# Editing a minibinder against a Roadblock/LAMTOR2 domain protein

The target was a Roadblock/LAMTOR2 domain-containing protein from Candidatus Lokiarchaeota.

Target sequence: MMSNLEEYLENVCKKNIGISAIIVVGNEGLPIASFVDKNTDRTLIAAICAALRWIGKQFVGEIIAGNLKRILIDCSNGAILIQPLNHYGILIASCKSATLLNELDIELIQSFFSSNPPDSVNSIIM

Starting binder: SRADELRHDIKVLKQARKDVREMIRAIPPGAEPRRRKSLEEFAELLSEMIANAERLLAEVEAQ

Predicted complex (target, then binder):
């Protein structure tokens, strides 16, 4: 079954050439929507995301005395962005290059969530 | 508040650990021994992160 949100994520991938996968993780840490290959373990990716964000928060706090905003992982075969979507959750996106990920319109994606909020549990800020 | 953020972080980490533990349980006995070991090590790492986050929360709530 494909939800309104999953159709939207598919369209984001189609409109942003080079974006190969998107997963949205809700506020409780569970994947709530995705457009990924069938062999992709979304739940494991969400768990890794939780660990990376926790470590990143500690690391940034220790070195910069700042707050974590996003994580960008640049590698030989592409890049991965871990980007908060305000209070709706976390966007995880993969792409052929970090440059293409910087072109994502995060504000537009956030606007879609405002108009199409996920389940009430996933929308609750705690 | 700082405490509310820590409570949320702990909740998310606990969900991640629960999910990893469920993945381990879903592996048939004797199957995928390297994947099982990797997931077990990840679950242990998540437990350490949770313990550290809970310690920080206790410190924040004490002050």
């Amino acid at each position: 079954m494909m939800s309104n949100l999953e159709e939207y994520l598919e369209n984001v991938c189609k409109k942003n050439i080079g974006i190969s996968a998107i997963i949205v993780v809700g506020n409780e840490g569970l994947p709530i929507a995705s457009f990924v290959d069938k062999n992709t373990d979304r739940t494991l990716i969400a768990a890794i995301c939780a660990a990376l964000r926790w470590i990143g928060k500690q690391f940034v706090g220790e070195i910069i005395a700042g707050n974590l905003k996003r994580i960008l992982i640049d590698c030989s075969n592409g890049a991965i962005l871990i980007q908060p979507l305000n209070h709706y959750g976390i966007l995880i996106a993969s792409c052929k290059s970090a440059t293409l990920l910087n072109e994502l319109d995060i504000e537009l994606i956030q606007s879609f969530f405002s108009s199409n909020p996920p389940d009430s549990v996933n929308s609750i800020i705690m | 508040s700082r405490a509310d953020e820590l409570r949320h972080d702990i909740k998310v980490l606990k969900q991640a650990r629960k999910d990893v533990r469920e993945m381990i349980r879903a592996i048939p006995p004797g199957a995928e021994p390297r994947r099982r070991k990797s997931l077990e090590e990840f679950a242990e790492l998540l437990s350490e992160m949770i313990a550290n986050a809970e310690r920080l929360l206790a410190e924040v709530e004490a002050q």

All structures and binding outcomes described here were computed, and none has been checked by experiment.

## Trial 1: H8Q+M49F

H8Q+M49F scored above the starting design and became the current lead. On binder helix 1, Q8 kept the hydrogen bond that histidine had made to the backbone of target N27. On helix 2, F49 lay against target A51, W54 and I55, as methionine had. A rigid aromatic ring may fill that hydrophobic patch better, although neither edit was tested alone.

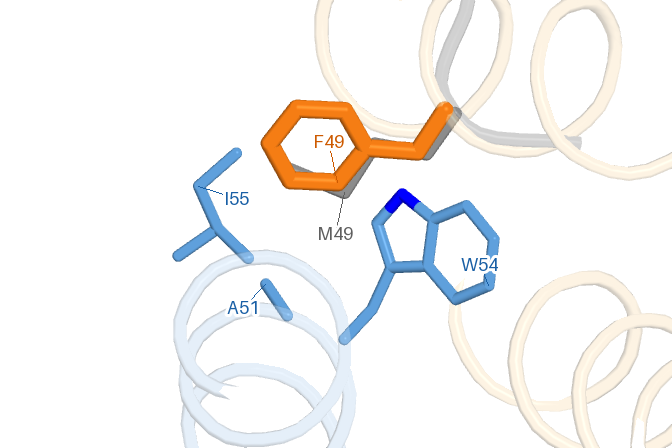
M49F beside target A51, W54 and I55, with the old side chain in gray, the new one in orange and target residues in blue. Dashes in these pictures mark polar contacts in a single prediction; a bond that most other predictions lack is treated as absent in the text.

## Trial 2: V12S

With V12S, the modelled interaction got weaker, and the edit was dropped. Valine, on helix 1, had only grazed target N27, E28, G29 and A50. Serine formed a hydrogen bond to the backbone of target N27, and binder Q8 settled against the same residue. These gains may not have repaid the cost of taking a hydroxyl out of water and losing a nonpolar surface.

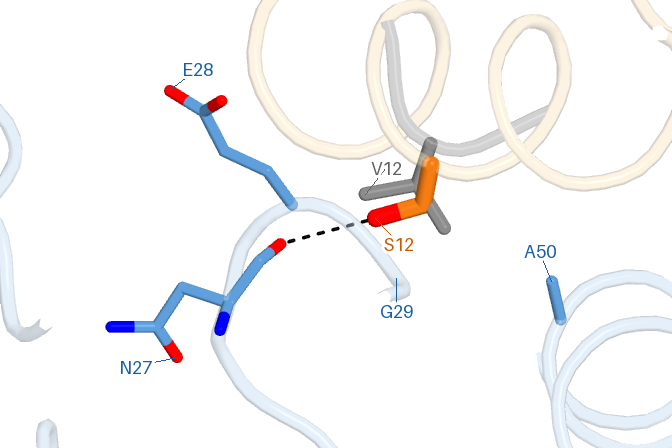
V12S with target N27, E28, G29 and A50.

## Trial 3: F42I

The calculation disfavored F42I relative to the current lead. From helix 2, phenylalanine had covered target L44, A47, I48 and A51, whereas isoleucine only brushed L44 and I48. Binder L39 and L46 picked up contacts with target L44 and A51, respectively, but apparently could not replace the broad ring.

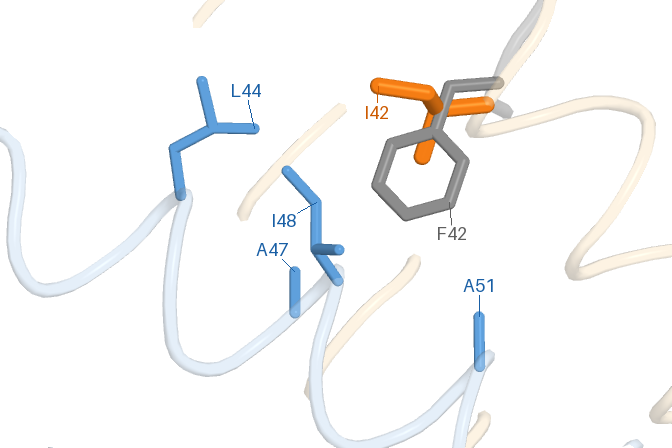
F42I with target L44, A47, I48 and A51.

## Trial 4: L46Y

L46Y was less likely to bind than the current lead, by the model. The helix 2 leucine had scarcely reached target A51. Tyrosine rested on target A47 and A51 and hydrogen-bonded to the A47 backbone, but binder F42 lost its contacts with target L44, A47 and A51. The new ring probably competed with its neighbor for the same surface.

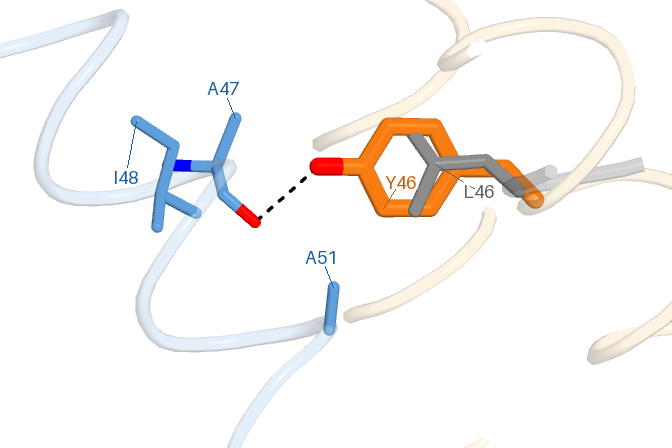
L46Y near target A47, I48 and A51.

## Trial 5: V12Q

V12Q scored below the current lead. Like serine, glutamine replaced the light contacts of valine with a hydrogen bond to the backbone of target N27. A short and a long polar side chain had now both lost ground, suggesting that nonpolar character mattered more here than that bond.

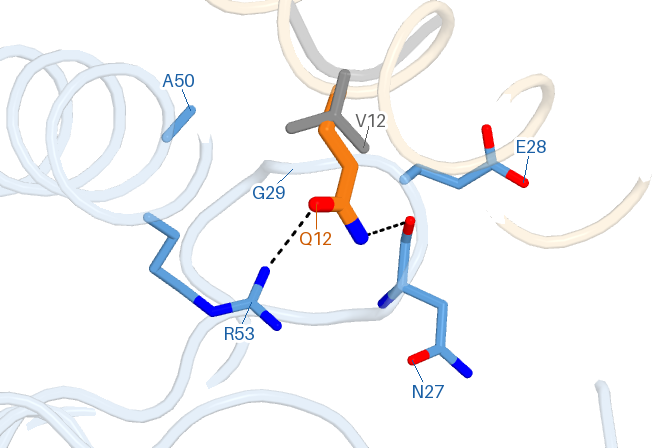
V12Q among target N27, E28, G29, A50 and R53.

## Trial 6: L13Y+R35T

L13Y+R35T was strongly disfavored by the calculation. In the current lead, L13 on helix 1 leaned on target W54, and R35 on helix 2 formed a salt bridge with target D41. The variant could not be placed reliably, so its contacts were unknown. Tyrosine might have crowded the tryptophan, and neutral threonine could not supply a salt bridge, but this trial did not separate the two effects.

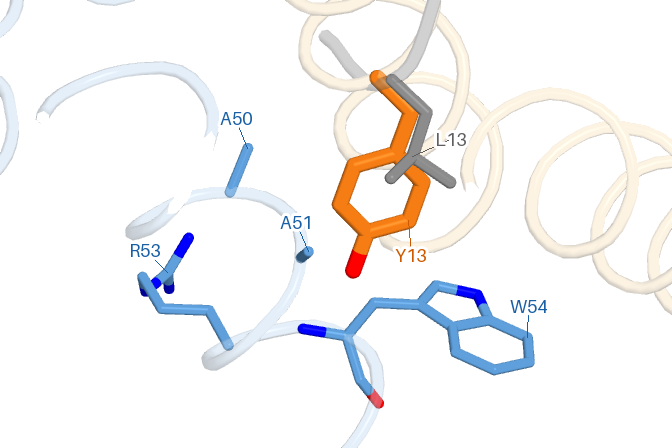
L13Y with target A50, A51, R53 and W54.

## Trial 7: D9L+D19T

D9L+D19T made the design far less likely to bind, by the model. On helix 1, D9 had touched target W54 and paired with the positive charge of target K57, while D19 had rested on target T43. No dependable binding arrangement emerged for the variant. Loss of the salt bridge was a plausible cause, though a β-branched threonine could also have unsettled the helix.

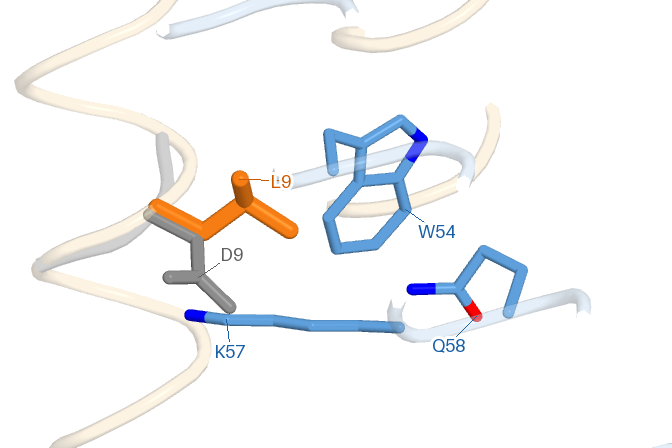
D9L laid onto the earlier design's pose, with target W54, K57 and Q58.

## Trial 8: L6K+F42W

The modelled interaction became much weaker with L6K+F42W. L6, on helix 1, had sat against target W54, whereas lysine found no lasting partner. Of the patch that binder F42 had covered, tryptophan retained only target I48, while binder L39 took up target L44. Both edits gave up hydrophobic contact, so either could have driven the decline.

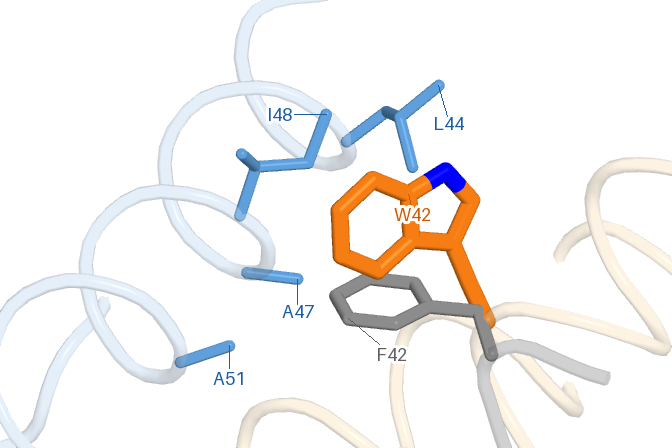
F42W beside target L44, A47, I48 and A51.

## Trial 9: A16G+A53M

A16G+A53M scored far below the current lead. A16 on helix 1 had fitted against target A47, and A53 on helix 2 against target W54. The model was unsure where the variant would sit. Glycine removes a methyl group and tends to loosen helices, while methionine needs more room than alanine, and either may have spoiled a close fit.

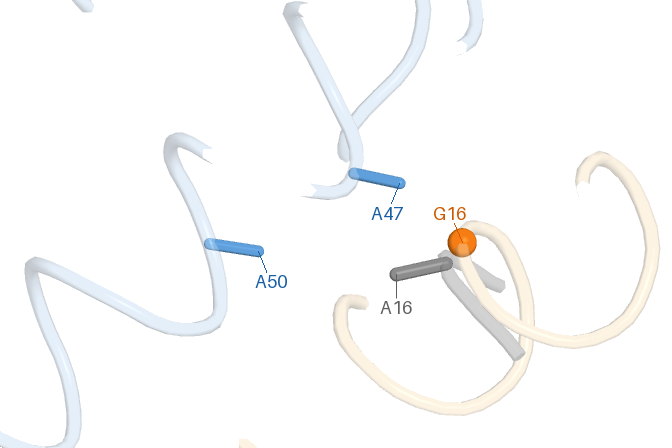
A16G with target A47 and A50.

## Trial 10: F42V+L56I

By the model, F42V+L56I was much less likely to bind. On helix 2, I56 preserved the leucine's contact with target W54, but V42 made no consistent contact with the target. Binder L39 and L46 met target L44 and A51, just as with F42I. That resemblance pointed to the missing ring, without excluding a cost from L56I.

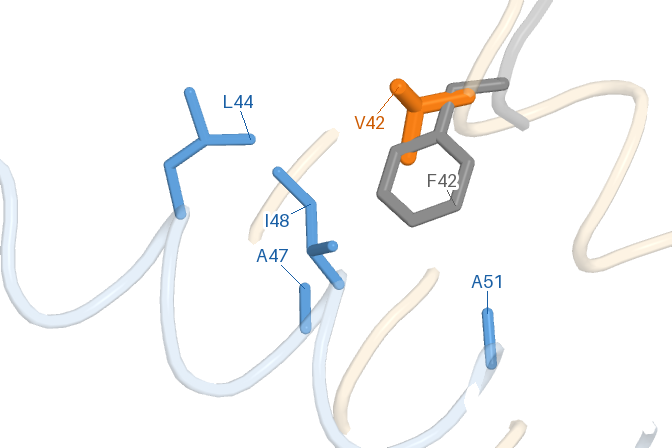
F42V with target L44, A47, I48 and A51.

## Trial 11: L13Y

L13Y alone scored far below the current lead. Where leucine had nestled against target W54, tyrosine left the binder without a trustworthy placement, perhaps because its larger, polar-tipped ring did not fit. This edit was therefore enough to produce a loss like that of trial 6, and the effect of R35T remained unknown.

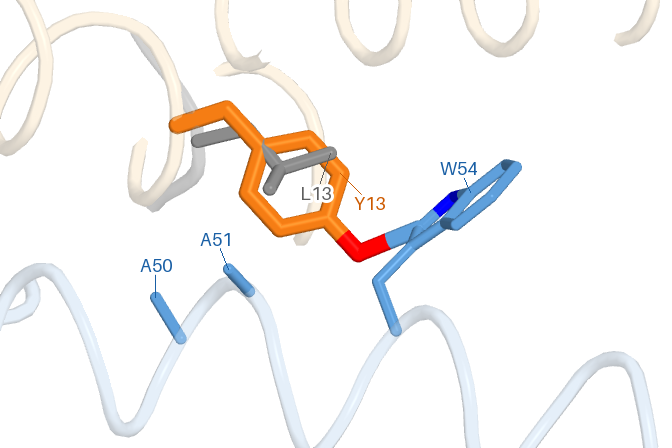
L13Y beside target A50, A51 and W54.

## Trial 12: E48K

E48K was disfavored by the calculation. Neither glutamate nor lysine at this helix 2 position held a contact with the target, so the contacts did not explain the result. The charge reversal may have altered electrostatics within the binder or at longer range.

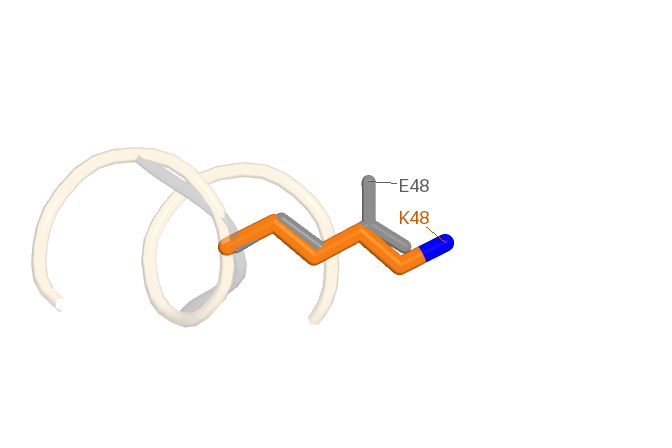
E48K, with no target residue near enough to be drawn.

## Trial 13: A53L

A53L made the modelled interaction much weaker. Alanine had tucked against target W54, and the leucine variant had no well-defined position on the target. Together with the earlier pair containing A53M, this suggested that there was room for only a small side chain.

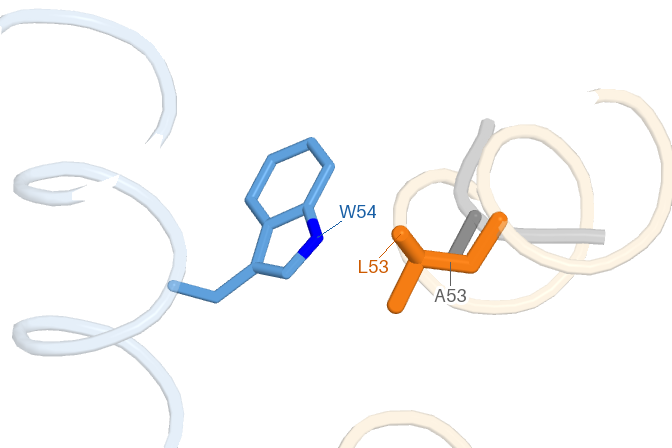
A53L next to target W54.

## Trial 14: K11H+V20N

The calculation strongly disfavored K11H+V20N, both on helix 1. Histidine stayed against target E28, but a hydrogen bond replaced the lysine's salt bridge. Binder V20 had skimmed target A47, and asparagine instead skimmed target L44. The cost could have come from the lost charge pair, or from putting a polar, poor helix former beside a hydrophobic surface.

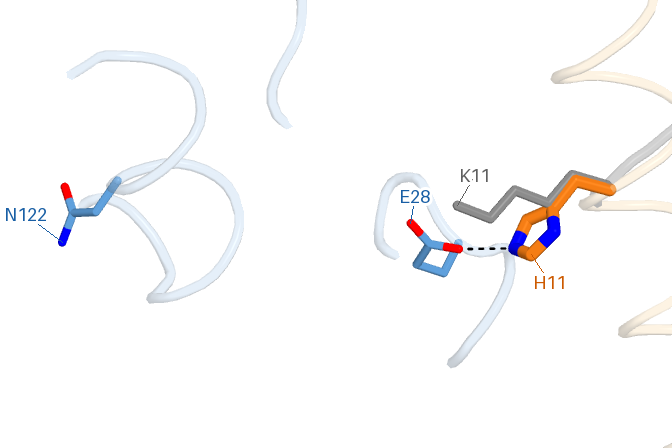
K11H with target E28 and N122.

## Trial 15: L13I+D19P

L13I+D19P scored far below the current lead. The new residues still reached target W54 and T43, respectively, and binder L46 gained contact with target A51. However, binder K11 no longer lay against target E28, nor binder Q15 against target L30. Proline lacks the backbone NH that a helix relies on and may have distorted helix 1, though its effect was not isolated.

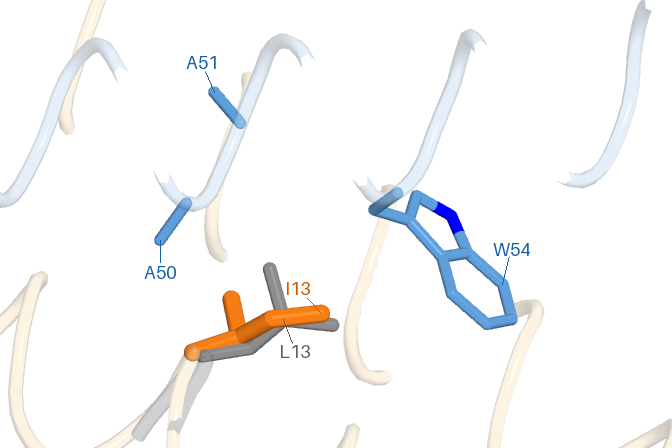
L13I with target A50, A51 and W54.

## Trial 16: V60E

V60E was favored by the calculation and joined H8Q+M49F in the current lead. Neither side chain at this position, near the end of helix 2, engaged the target steadily, leaving no explanation in the contacts. Glutamate may simply suit a water-facing helix better than valine does.

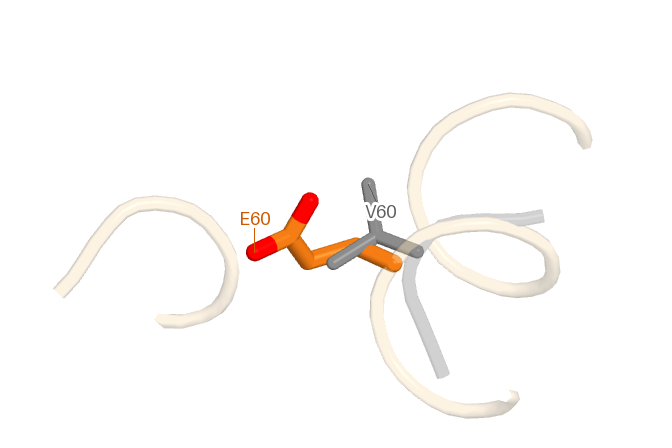
V60E, with no target residue within drawing range.

## Trial 17: L46M

L46M scored below the updated lead. Methionine turned the leucine's glancing touch on target A51 into a fuller contact, but binder F42 came away from target L44. As with L46Y, extra contact at position 46 seemed to come at the expense of the neighboring phenylalanine.

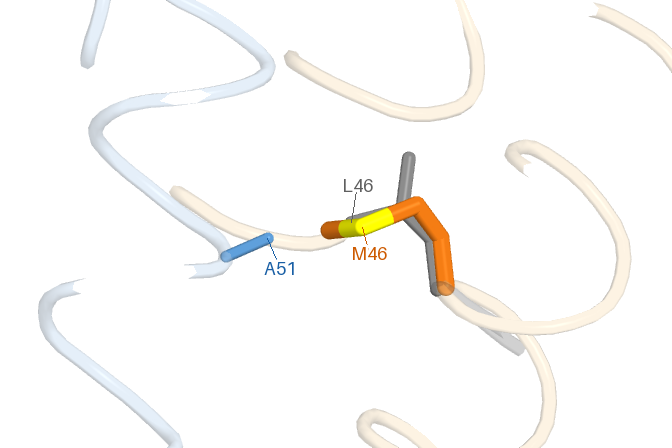
L46M beside target A51.

## Trial 18: L13V+A16V

With L13V+A16V, the design was far less likely to bind, by the model. Binder L13 and A16 had met target W54 and A47, but the variant's placement was too uncertain to assign contacts. Valine may have been too short at 13 or too bulky at 16, and it favors helices less than either original residue.

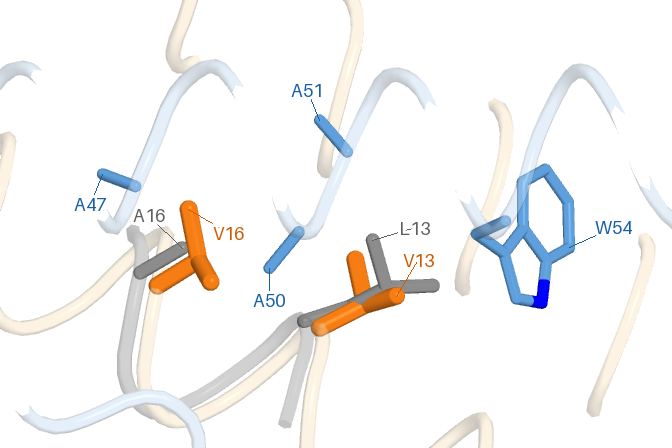
L13V+A16V with target A47, A50, A51 and W54.

## Trial 19: D4Y+N52D

The modelled interaction got stronger with D4Y+N52D, and both edits were kept. Position 4, early in helix 1, had no stable target contact before or after. On helix 2, aspartate gave up the faint contact of asparagine with target W54, and elsewhere binder Q8 lost its hydrogen bond to target N27. These changes did not account for the gain, and neither edit could be credited alone.

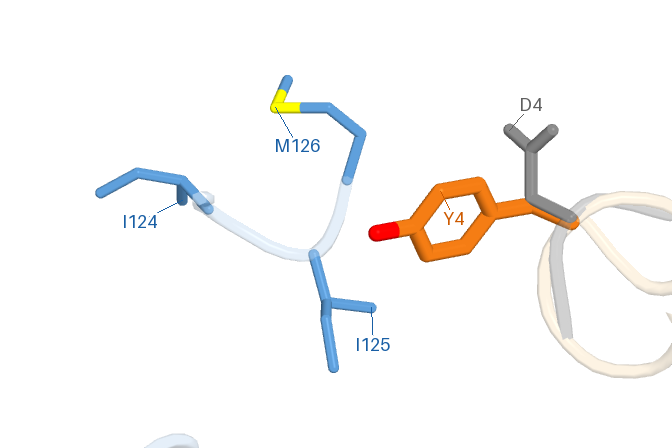
D4Y with target I124, I125 and M126.

## Final design: D4Y+H8Q+M49F+N52D+V60E

The best design combined the edits of trials 1, 16 and 19. It scored far above the start, and its interface was predicted with confidence.

Final binder: SRAYELRQDIKVLKQARKDVREMIRAIPPGAEPRRRKSLEEFAELLSEFIADAERLLAEEEAQ

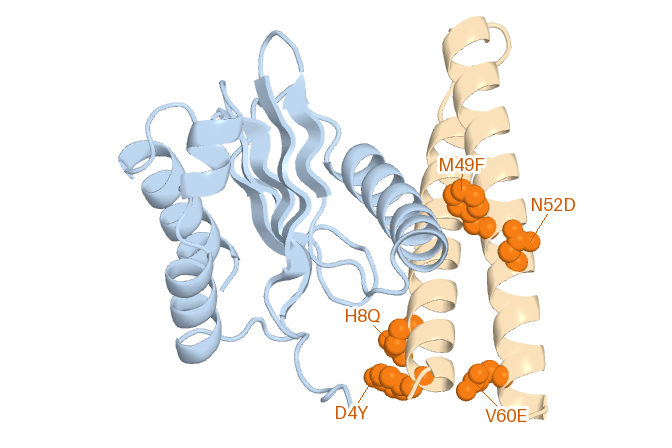
The final complex, with the target in pale blue, the binder in pale orange and side chains that differ from the start as orange spheres.

## What this target wants from a binder

The predictions favored two helices fitted closely over the target's hydrophobic helical face. Target W54 was central, surrounded by binder L6, D9, L13, F49, A53 and L56. Leucine was preferred at 13 and a small alanine at 53, while F49, which arrived in a favored pair, also covered target A51 and I55. Binder F42 spanned target L44, A47, I48 and A51, a reach that no tested replacement matched. Binder A16 against target A47, and binder D19 and M23 around target T43, continued this surface.

At the edges, the favored design kept salt bridges from binder D9, K11 and R35 to target K57, E28 and D41, respectively, although none was tested alone. Beside the target loop, binder Q15 met target L30, and valine was preferred to polar residues at binder position 12.

The calculation disfavored bulkier residues at 13 and 53, replacement of F42, side chains at 46 that disturbed F42, and lysine at 48. Pairs that put glycine or proline into helix 1 also fared poorly. An added hydrogen bond was not enough to improve a design. The predicted gains came with edits that preserved the hydrophobic contacts and salt bridges, several of them at positions outside the interface.